Researcher: The surface in question is a largely helical face of a thermonuclease family protein, with adjoining loops, and a nanobody is modelled across it. Residues are numbered sequentially along each chain, not by an antibody scheme.

The target is: MTDETDLYFYKATVRRVVDGDTVDLDVDLGMKCHVHERIRFNNFDAPETYGVKKDSEEYQRGLAAKIELQTLLPVGREVFVKTFKDKTGKYGRYIAQIFTGGINVGEFMVSSGHEK

The starting nanobody is: QVQLVESGGGLVQAGGSLRLSCGASGTTSGFESMGWYRQASGKQRELVASISSKGTPYYADSVKGRFTISRDNAKNTVYLQMNSLKPEDTAVYYCKALDLTRTSLPPYWGQGTQVTVSS

The two are predicted to dock like this:
Amino acid sequence: MTDETDLYFYKATVRRVVDGDTVDLDVDLGMKCHVHERIRFNNFDAPETYGVKKDSEEYQRGLAAKIELQTLLPVGREVFVKTFKDKTGKYGRYIAQIFTGGINVGEFMVSSGHEK
Amino acid sequence: QVQLVESGGGLVQAGGSLRLSCGASGTTSGFESMGWYRQASGKQRELVASISSKGTPYYADSVKGRFTISRDNAKNTVYLQMNSLKPEDTAVYYCKALDLTRTSLPPYWGQGTQVTVSS
């Protein structure tokens, strides 16, 4: 280990985009160990689509966020995920940042205008 | 239907500059985000830069400090000023736009413009 910023940094493959700030990943932990985890961004919060009326502005903005995220993270895309030690969301999701192609995905989503 | 048309690609020597433009036609609304992706031969399409309707840009690390994205919301046009070009920047550059009023549809893509940087 050469730098603490290298801890909790894993290669992963996108399994699906669940909504505008939640992604299911196949996380490669090394040593022939893989887990399937649902990841919520620690640095981005999208408009809600679950439990929200489909004709609402919030639903439409949330759908736009999901589509934007799917464009960057198609199924099968290799990514890197940085998880935060001992952080699990109230609803059983890991809190993390996702990186691909020199892009911090959460920062990209904020810059693109998709924050709640 | 919206069409995105890129222009400004071409052949340039390393260290040189190009300016890409992408104009939209057929729309009656603005775009939530516009940006540039690129695809080098044999590689997956990757994000280069994006810019929000409010003018907030985002850049891939490989182009930070060399490329500048801007947009003209009145014309639904996005620009990419590319300076200090490297052979590694050689790719087909695609314009991408997400229509705010048609969020149930996939993003719009241009046909692409070739940028070739000779060493």

Modeller: All the structures and binding changes here are computed, not measured. Each design is compared with the reference, the best one so far, which begins as that starting nanobody. Substitutions are always in the binder.

Researcher: What does S to L at position 50, in CDR2, do?

Modeller: Predicted binding is much weaker. S50 rests against the target's F108, and with leucine the nanobody has no reliable placement. There may be too little room for a larger side chain, even a hydrophobic one.

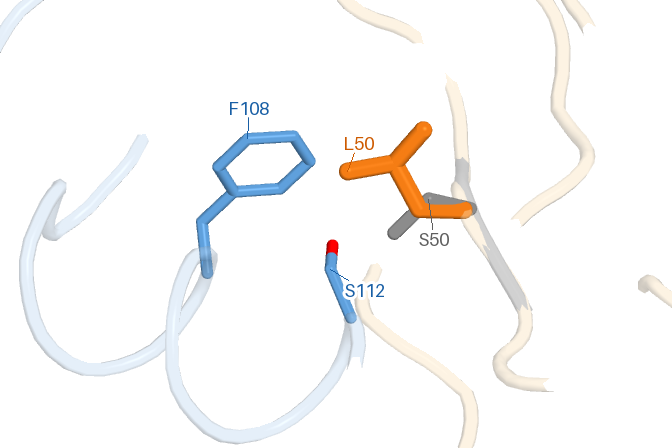
S to L at position 50, overlaid on the reference pose, with the old side chain gray, the new one orange and target F108 and S112 blue. Dashes in these pictures mark polar contacts in a single prediction; the text counts only contacts that most of the models share.

Researcher: And S to G at position 33, Y to W at position 59 and S to K at position 104 together?

Modeller: That design underperforms in silico. In the reference, S33 hydrogen-bonds to target E68, while Y59 and S104 only graze target I103 and L63, respectively. The new pose is uncertain, and no single substitution can be blamed.

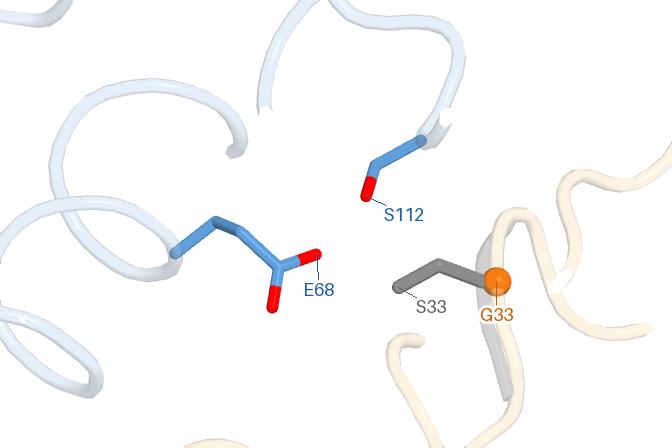
S to G at position 33, overlaid on the reference pose, with target E68 and S112.

Researcher: What about T to S at position 103, in CDR3?

Modeller: Predicted affinity is about the same, so the reference stays. T103 hydrogen-bonds to the side chain and backbone of target Q60 and lies against target A64, whereas serine merely brushes Q60. Those contacts seem to contribute little.

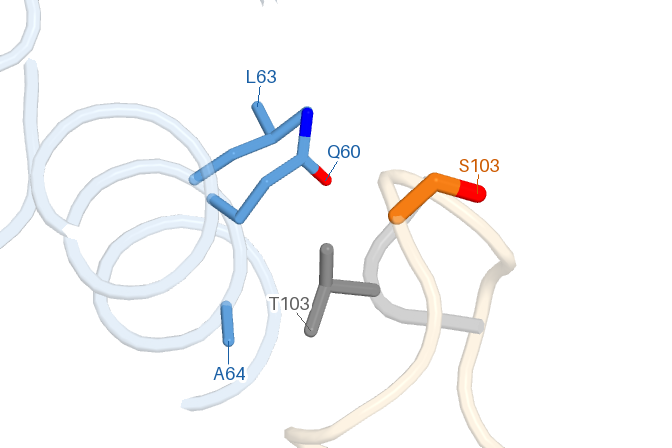
T to S at position 103, with target Q60, L63 and A64.

Researcher: L to W at position 105, in the same loop?

Modeller: The modelled interaction gets much weaker. L105 only skims target I67, and the tryptophan design finds no convincing pose. So light a contact doesn't explain the loss, though the bulky ring might disturb the loop.

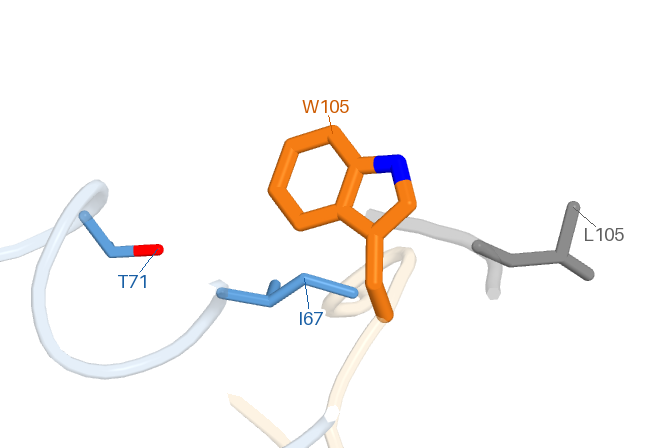
L to W at position 105, overlaid on the reference pose, with target I67 and T71.

Researcher: How does S to G at position 33, in CDR1, fare alone?

Modeller: It is predicted to impair binding greatly. Glycine lacks the hydroxyl that bonds to target E68, which may be why no dependable pose emerges. The contacts don't explain why the earlier combination containing it suffers less.

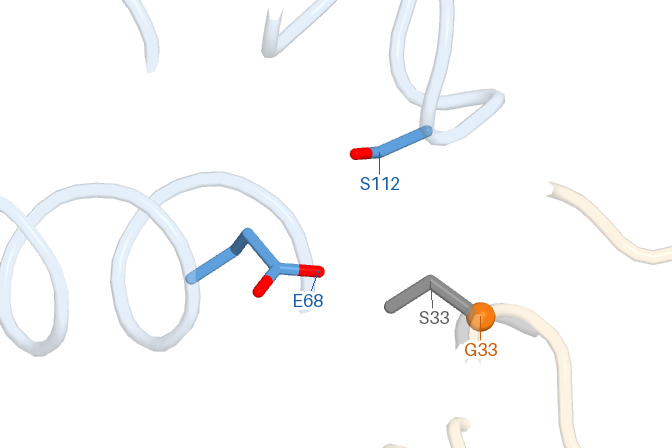
S to G at position 33, overlaid on the reference pose beside target E68 and S112.

Researcher: And L to F at position 105?

Modeller: Predicted affinity is far lower. Leucine's faint touch on target I67 gives way to an uncertain placement, as with tryptophan. This suggests the position tolerates aromatic rings poorly.

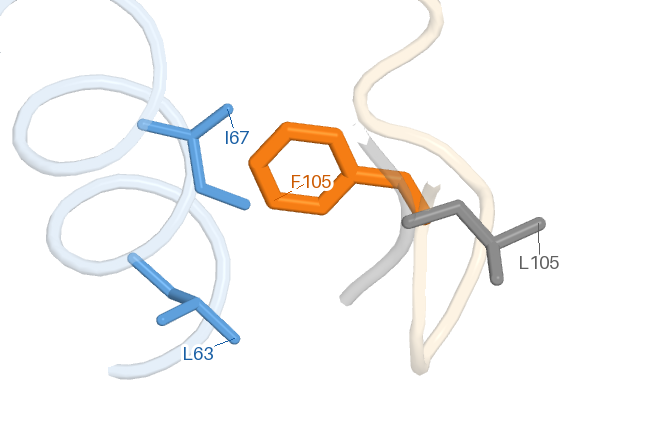
L to F at position 105, overlaid on the reference pose, with target L63 and I67.

Researcher: What happens with L to F at position 98, in CDR3?

Modeller: Predicted binding is weaker. The ring keeps leucine's packing against target A64 and E68 and also reaches H114. Elsewhere, the binder gains contacts, including a hydrogen bond from Y37 to target E68, but S33 loses its bond to that glutamate and Y58 leaves target S111. The rearrangement apparently costs more than it brings.

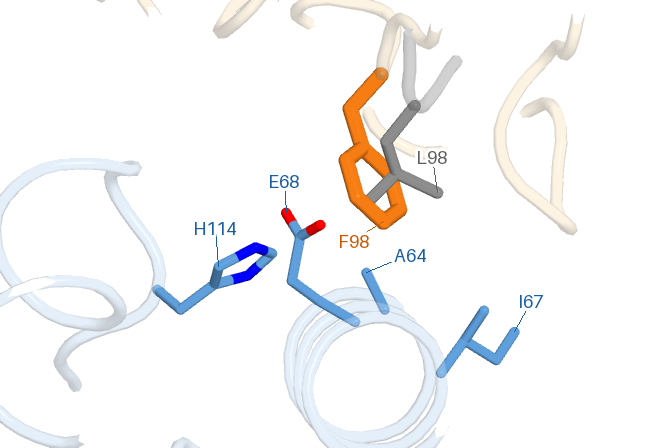
L to F at position 98, with target A64, I67, E68 and H114.

Researcher: Y to F at position 59, in CDR2?

Modeller: This underperforms badly in silico. Y59 hardly meets target I103, yet removing its hydroxyl leaves no trustworthy pose. The interface contacts don't account for that.

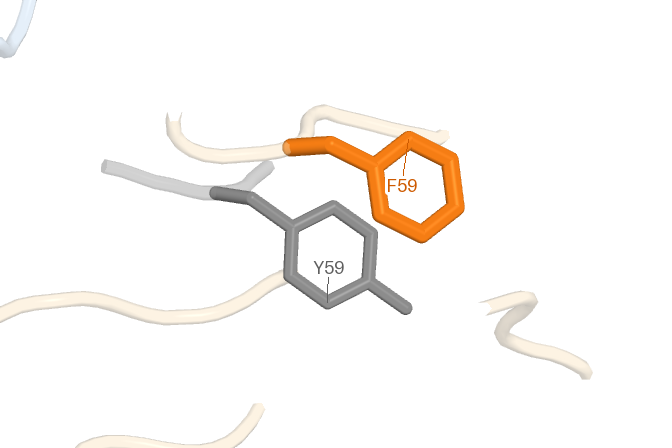
Y to F at position 59, with no target residue near enough to draw.

Researcher: Suppose we combine S to T at position 52, L to F at position 98 and T to K at position 103.

Modeller: The modelled interaction gets weaker. The original residues touch target S112 from CDR2, and Q60, A64 and E68 from CDR3, but their replacements can't be placed reliably. F98 is unfavorable alone and may contribute, while the others' effects are unresolved.

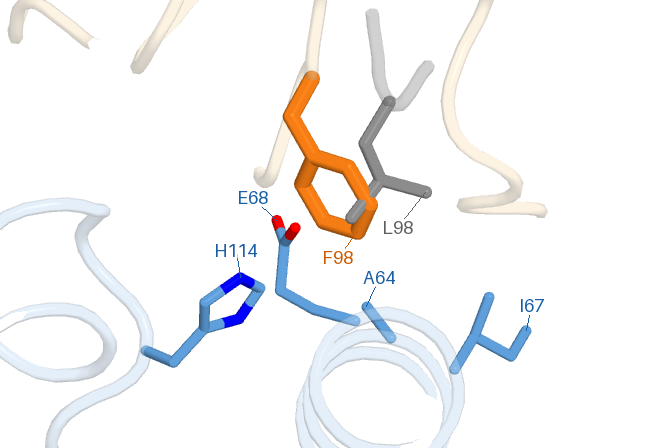
L to F at position 98 in the combined design, with target A64, I67, E68 and H114.

Researcher: And T to S at position 56, Y to R at position 59 and S to T at position 104?

Modeller: Predicted affinity is much lower. T56 sits against target S111, the other two make only glancing contact, and the new design has no settled pose. The sensitivity of binder position 59 makes it a suspect, but arginine's effect isn't isolated.

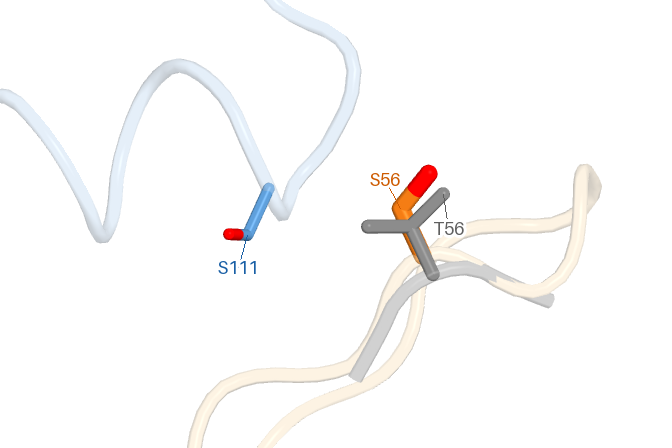
T to S at position 56, overlaid on the reference pose, with target S111.

Researcher: What does Y to E at position 58, in CDR2, give?

Modeller: Far weaker predicted binding. Y58 lies across target I103, E107, F108 and S111 and hydrogen-bonds to the backbone of target N104. Glutamate yields no credible pose, plausibly because it removes the ring from a partly hydrophobic patch and brings negative charge near E107.

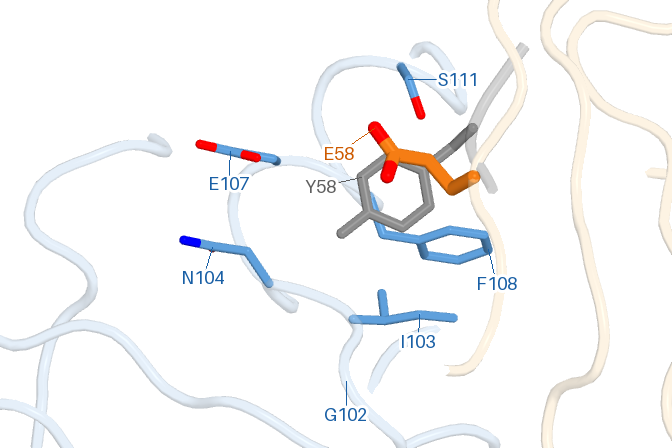
Y to E at position 58, with target I103, N104, E107, F108 and S111.

Researcher: S to V at position 33?

Modeller: It is predicted to impair binding severely. Valine cannot replace serine's hydrogen bond to target E68, and the placement becomes unreliable. Taken with glycine, that points to a need for the hydroxyl.

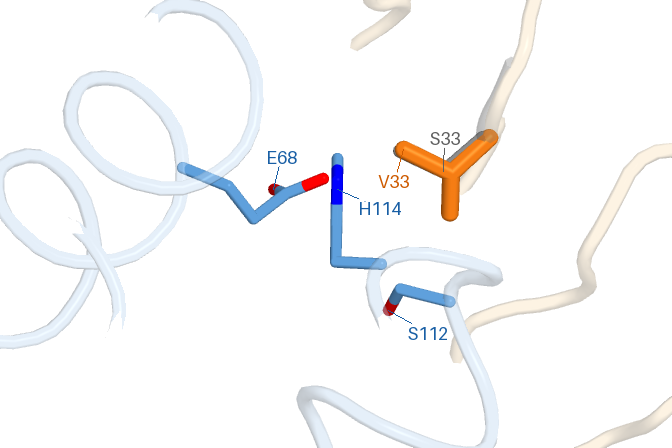
S to V at position 33, overlaid on the reference pose, with target E68, S112 and H114.

Researcher: How about E to D at position 32, also in CDR1?

Modeller: The modelled interaction gets far weaker. E32 only brushes target S112 and G113, and the shorter aspartate, with the same charge, gives no clear pose. Those slight contacts leave the drop unexplained.

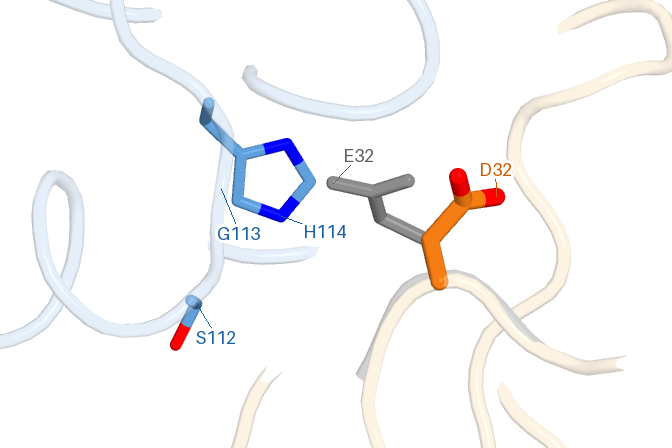
E to D at position 32, overlaid on the reference pose, with target S112, G113 and H114.

Researcher: And Y to F at position 58?

Modeller: Predicted affinity is higher, and this becomes the reference. Phenylalanine keeps the packing against target I103, E107, F108 and S111. The hydrogen bond to target N104 goes, as does a backbone bond between binder D61 and target G102. The ring, rather than the hydroxyl, appears to be what suits this patch.

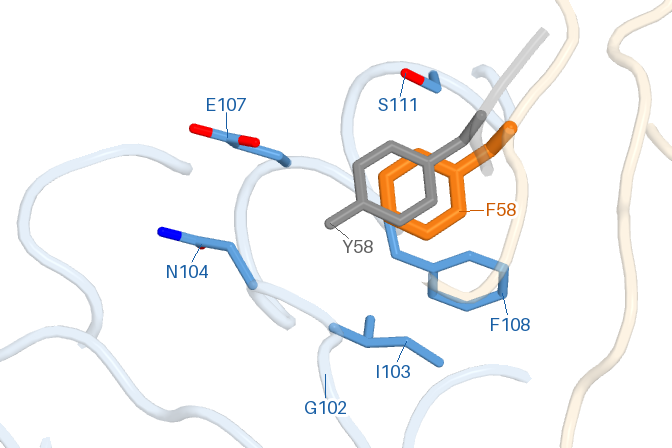
Y to F at position 58, with target G102, I103, N104, E107, F108 and S111.

Researcher: With F58 kept, what about K to W at position 96, L to M at position 105 and P to V at position 107?

Modeller: Predicted binding is much weaker. In the reference's CDR3, K96 forms a salt bridge with target E68, L105 now rests on target L63 and I67, and P107 also meets I67. The new pose is unresolved. Losing the charge pair is a plausible cause, but it can't be separated from the other changes.

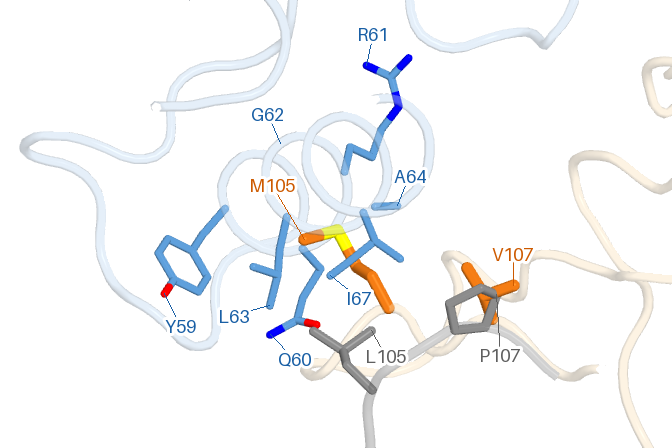
L to M at position 105 and P to V at position 107, overlaid on the reference pose, with target residues including L63, A64 and I67.

Researcher: E to Y at position 32?

Modeller: That is predicted to improve binding greatly, so Y32 joins F58 in the reference. Where glutamate hardly reaches the target, tyrosine lies against target G113 and H114 and hydrogen-bonds to R61 and the G113 backbone. A broad ring with a polar tip probably lets it pack and bond at once.

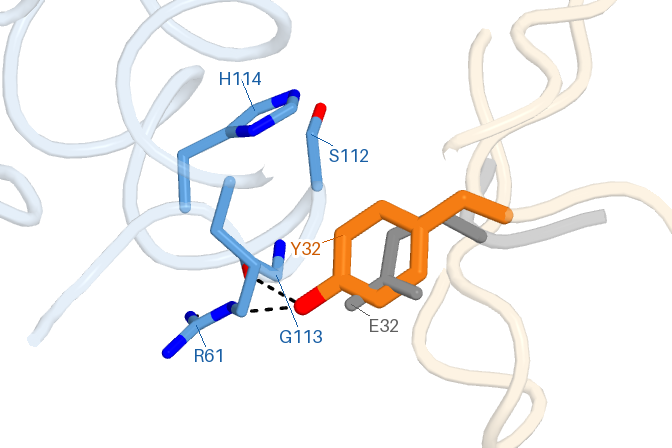
E to Y at position 32, with target R61, S112, G113 and H114.

Researcher: What of S to T at position 33, D to L at position 99 and L to M at position 100?

Modeller: The design outperforms the reference in silico, and all three carry forward. T33 keeps the hydrogen bond to target E68 and adds packing against E68 and S112. Position 99 has no lasting target contact before or after, and M100 gives up leucine's contact with target R61. Binder Y32 trades its contacts with target G113 for packing on A64, and binder S50 loses a hydrogen bond to target S112. Threonine's hydroxyl plus methyl is an appealing explanation, but the gain belongs to the set.

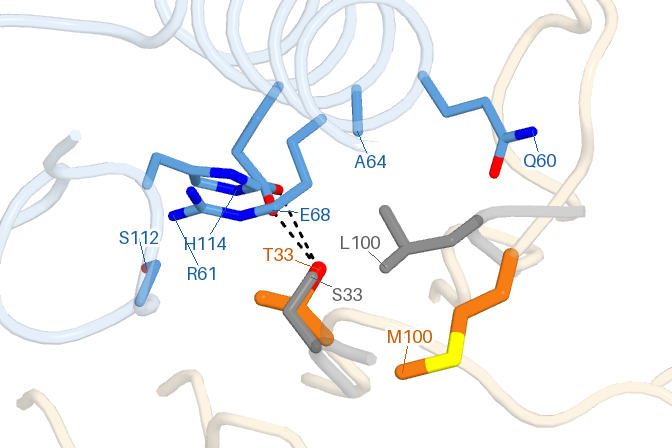
S to T at position 33 and L to M at position 100, with target residues including R61, A64, E68 and S112.

Researcher: And F to K at position 58?

Modeller: Predicted affinity is far lower. The ring covering target I103, E107, F108 and S111 is gone, and no reliable pose remains. With both lysine and glutamate faring poorly, lost aromatic packing seems more important than the sign of the charge.

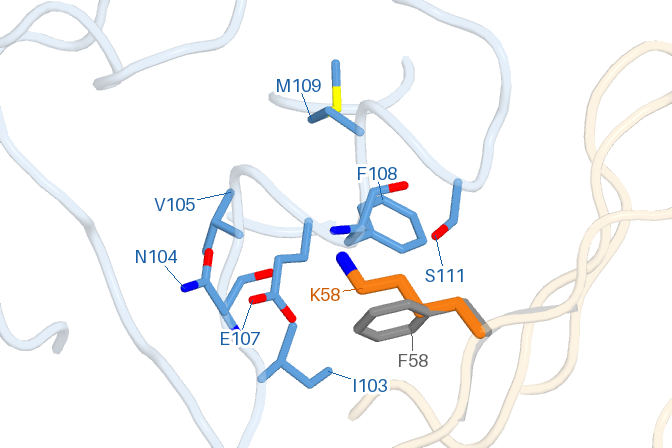
F to K at position 58, overlaid on the reference pose, with target residues including I103, E107, F108 and S111.

Researcher: P to E at position 107, in CDR3?

Modeller: The modelled interaction gets weaker. P107 rests on target T71 in this reference. Glutamate keeps that contact and adds a hydrogen bond to T71, but sits close to the negatively charged target E68. Binder R102 and L105 gain contacts, while binder A60 leaves target I103. Charge repulsion, perhaps with the loss of proline's rigidity, may outweigh the gains.

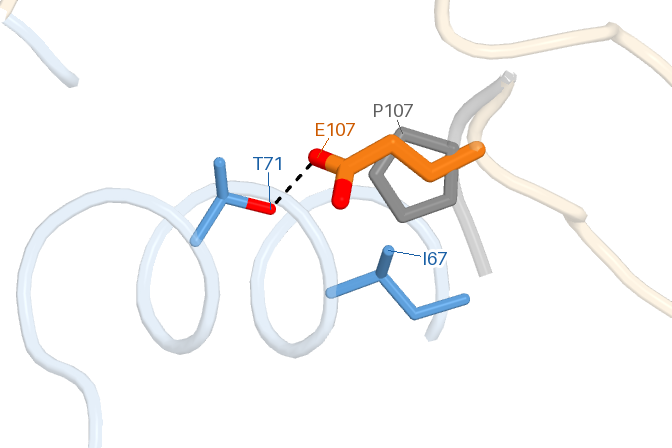
P to E at position 107, with target I67 and T71.

Researcher: Which design is best overall?

Modeller: The one carrying Y32, T33, F58, L99 and M100. Its predicted binding is much stronger than the starting nanobody's, and its interface is modelled with confidence.

Its sequence is: QVQLVESGGGLVQAGGSLRLSCGASGTTSGFYTMGWYRQASGKQRELVASISSKGTPFYADSVKGRFTISRDNAKNTVYLQMNSLKPEDTAVYYCKALLMTRTSLPPYWGQGTQVTVSS

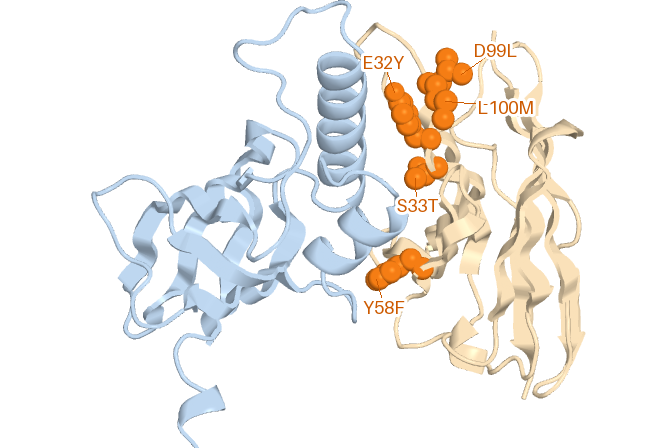
The whole final complex, with the target pale blue, the binder pale orange and side chains that differ from the start as orange spheres.

Researcher: So what does this target want from a binder?

Modeller: The predictions favor an aromatic ring at binder position 58, preferably phenylalanine, over target I103 and F108. Around target E68, they favor a small hydroxyl-bearing residue at 33 and leucine at 98, with K96 supplying a salt bridge. Tyrosine is favored over an acidic residue at 32, although its contacts shift and it ends up against target A64.

The framework also carries the modelled interface, though no substitution probes it. Binder Y37 and W109 cover target T71, binder L47 meets target L72, I103 and F108, and binder Q44 and R45 hydrogen-bond to target R77. Binder D61 again bonds to target G102 in the best design.

In the binder, the predictions disfavor charge at 58, glutamate at 107, loss of the hydroxyl at 33, leucine at 50 and aromatic rings at 98 or 105. They also favor keeping Y59, which shows that a residue with little target contact isn't necessarily free to change.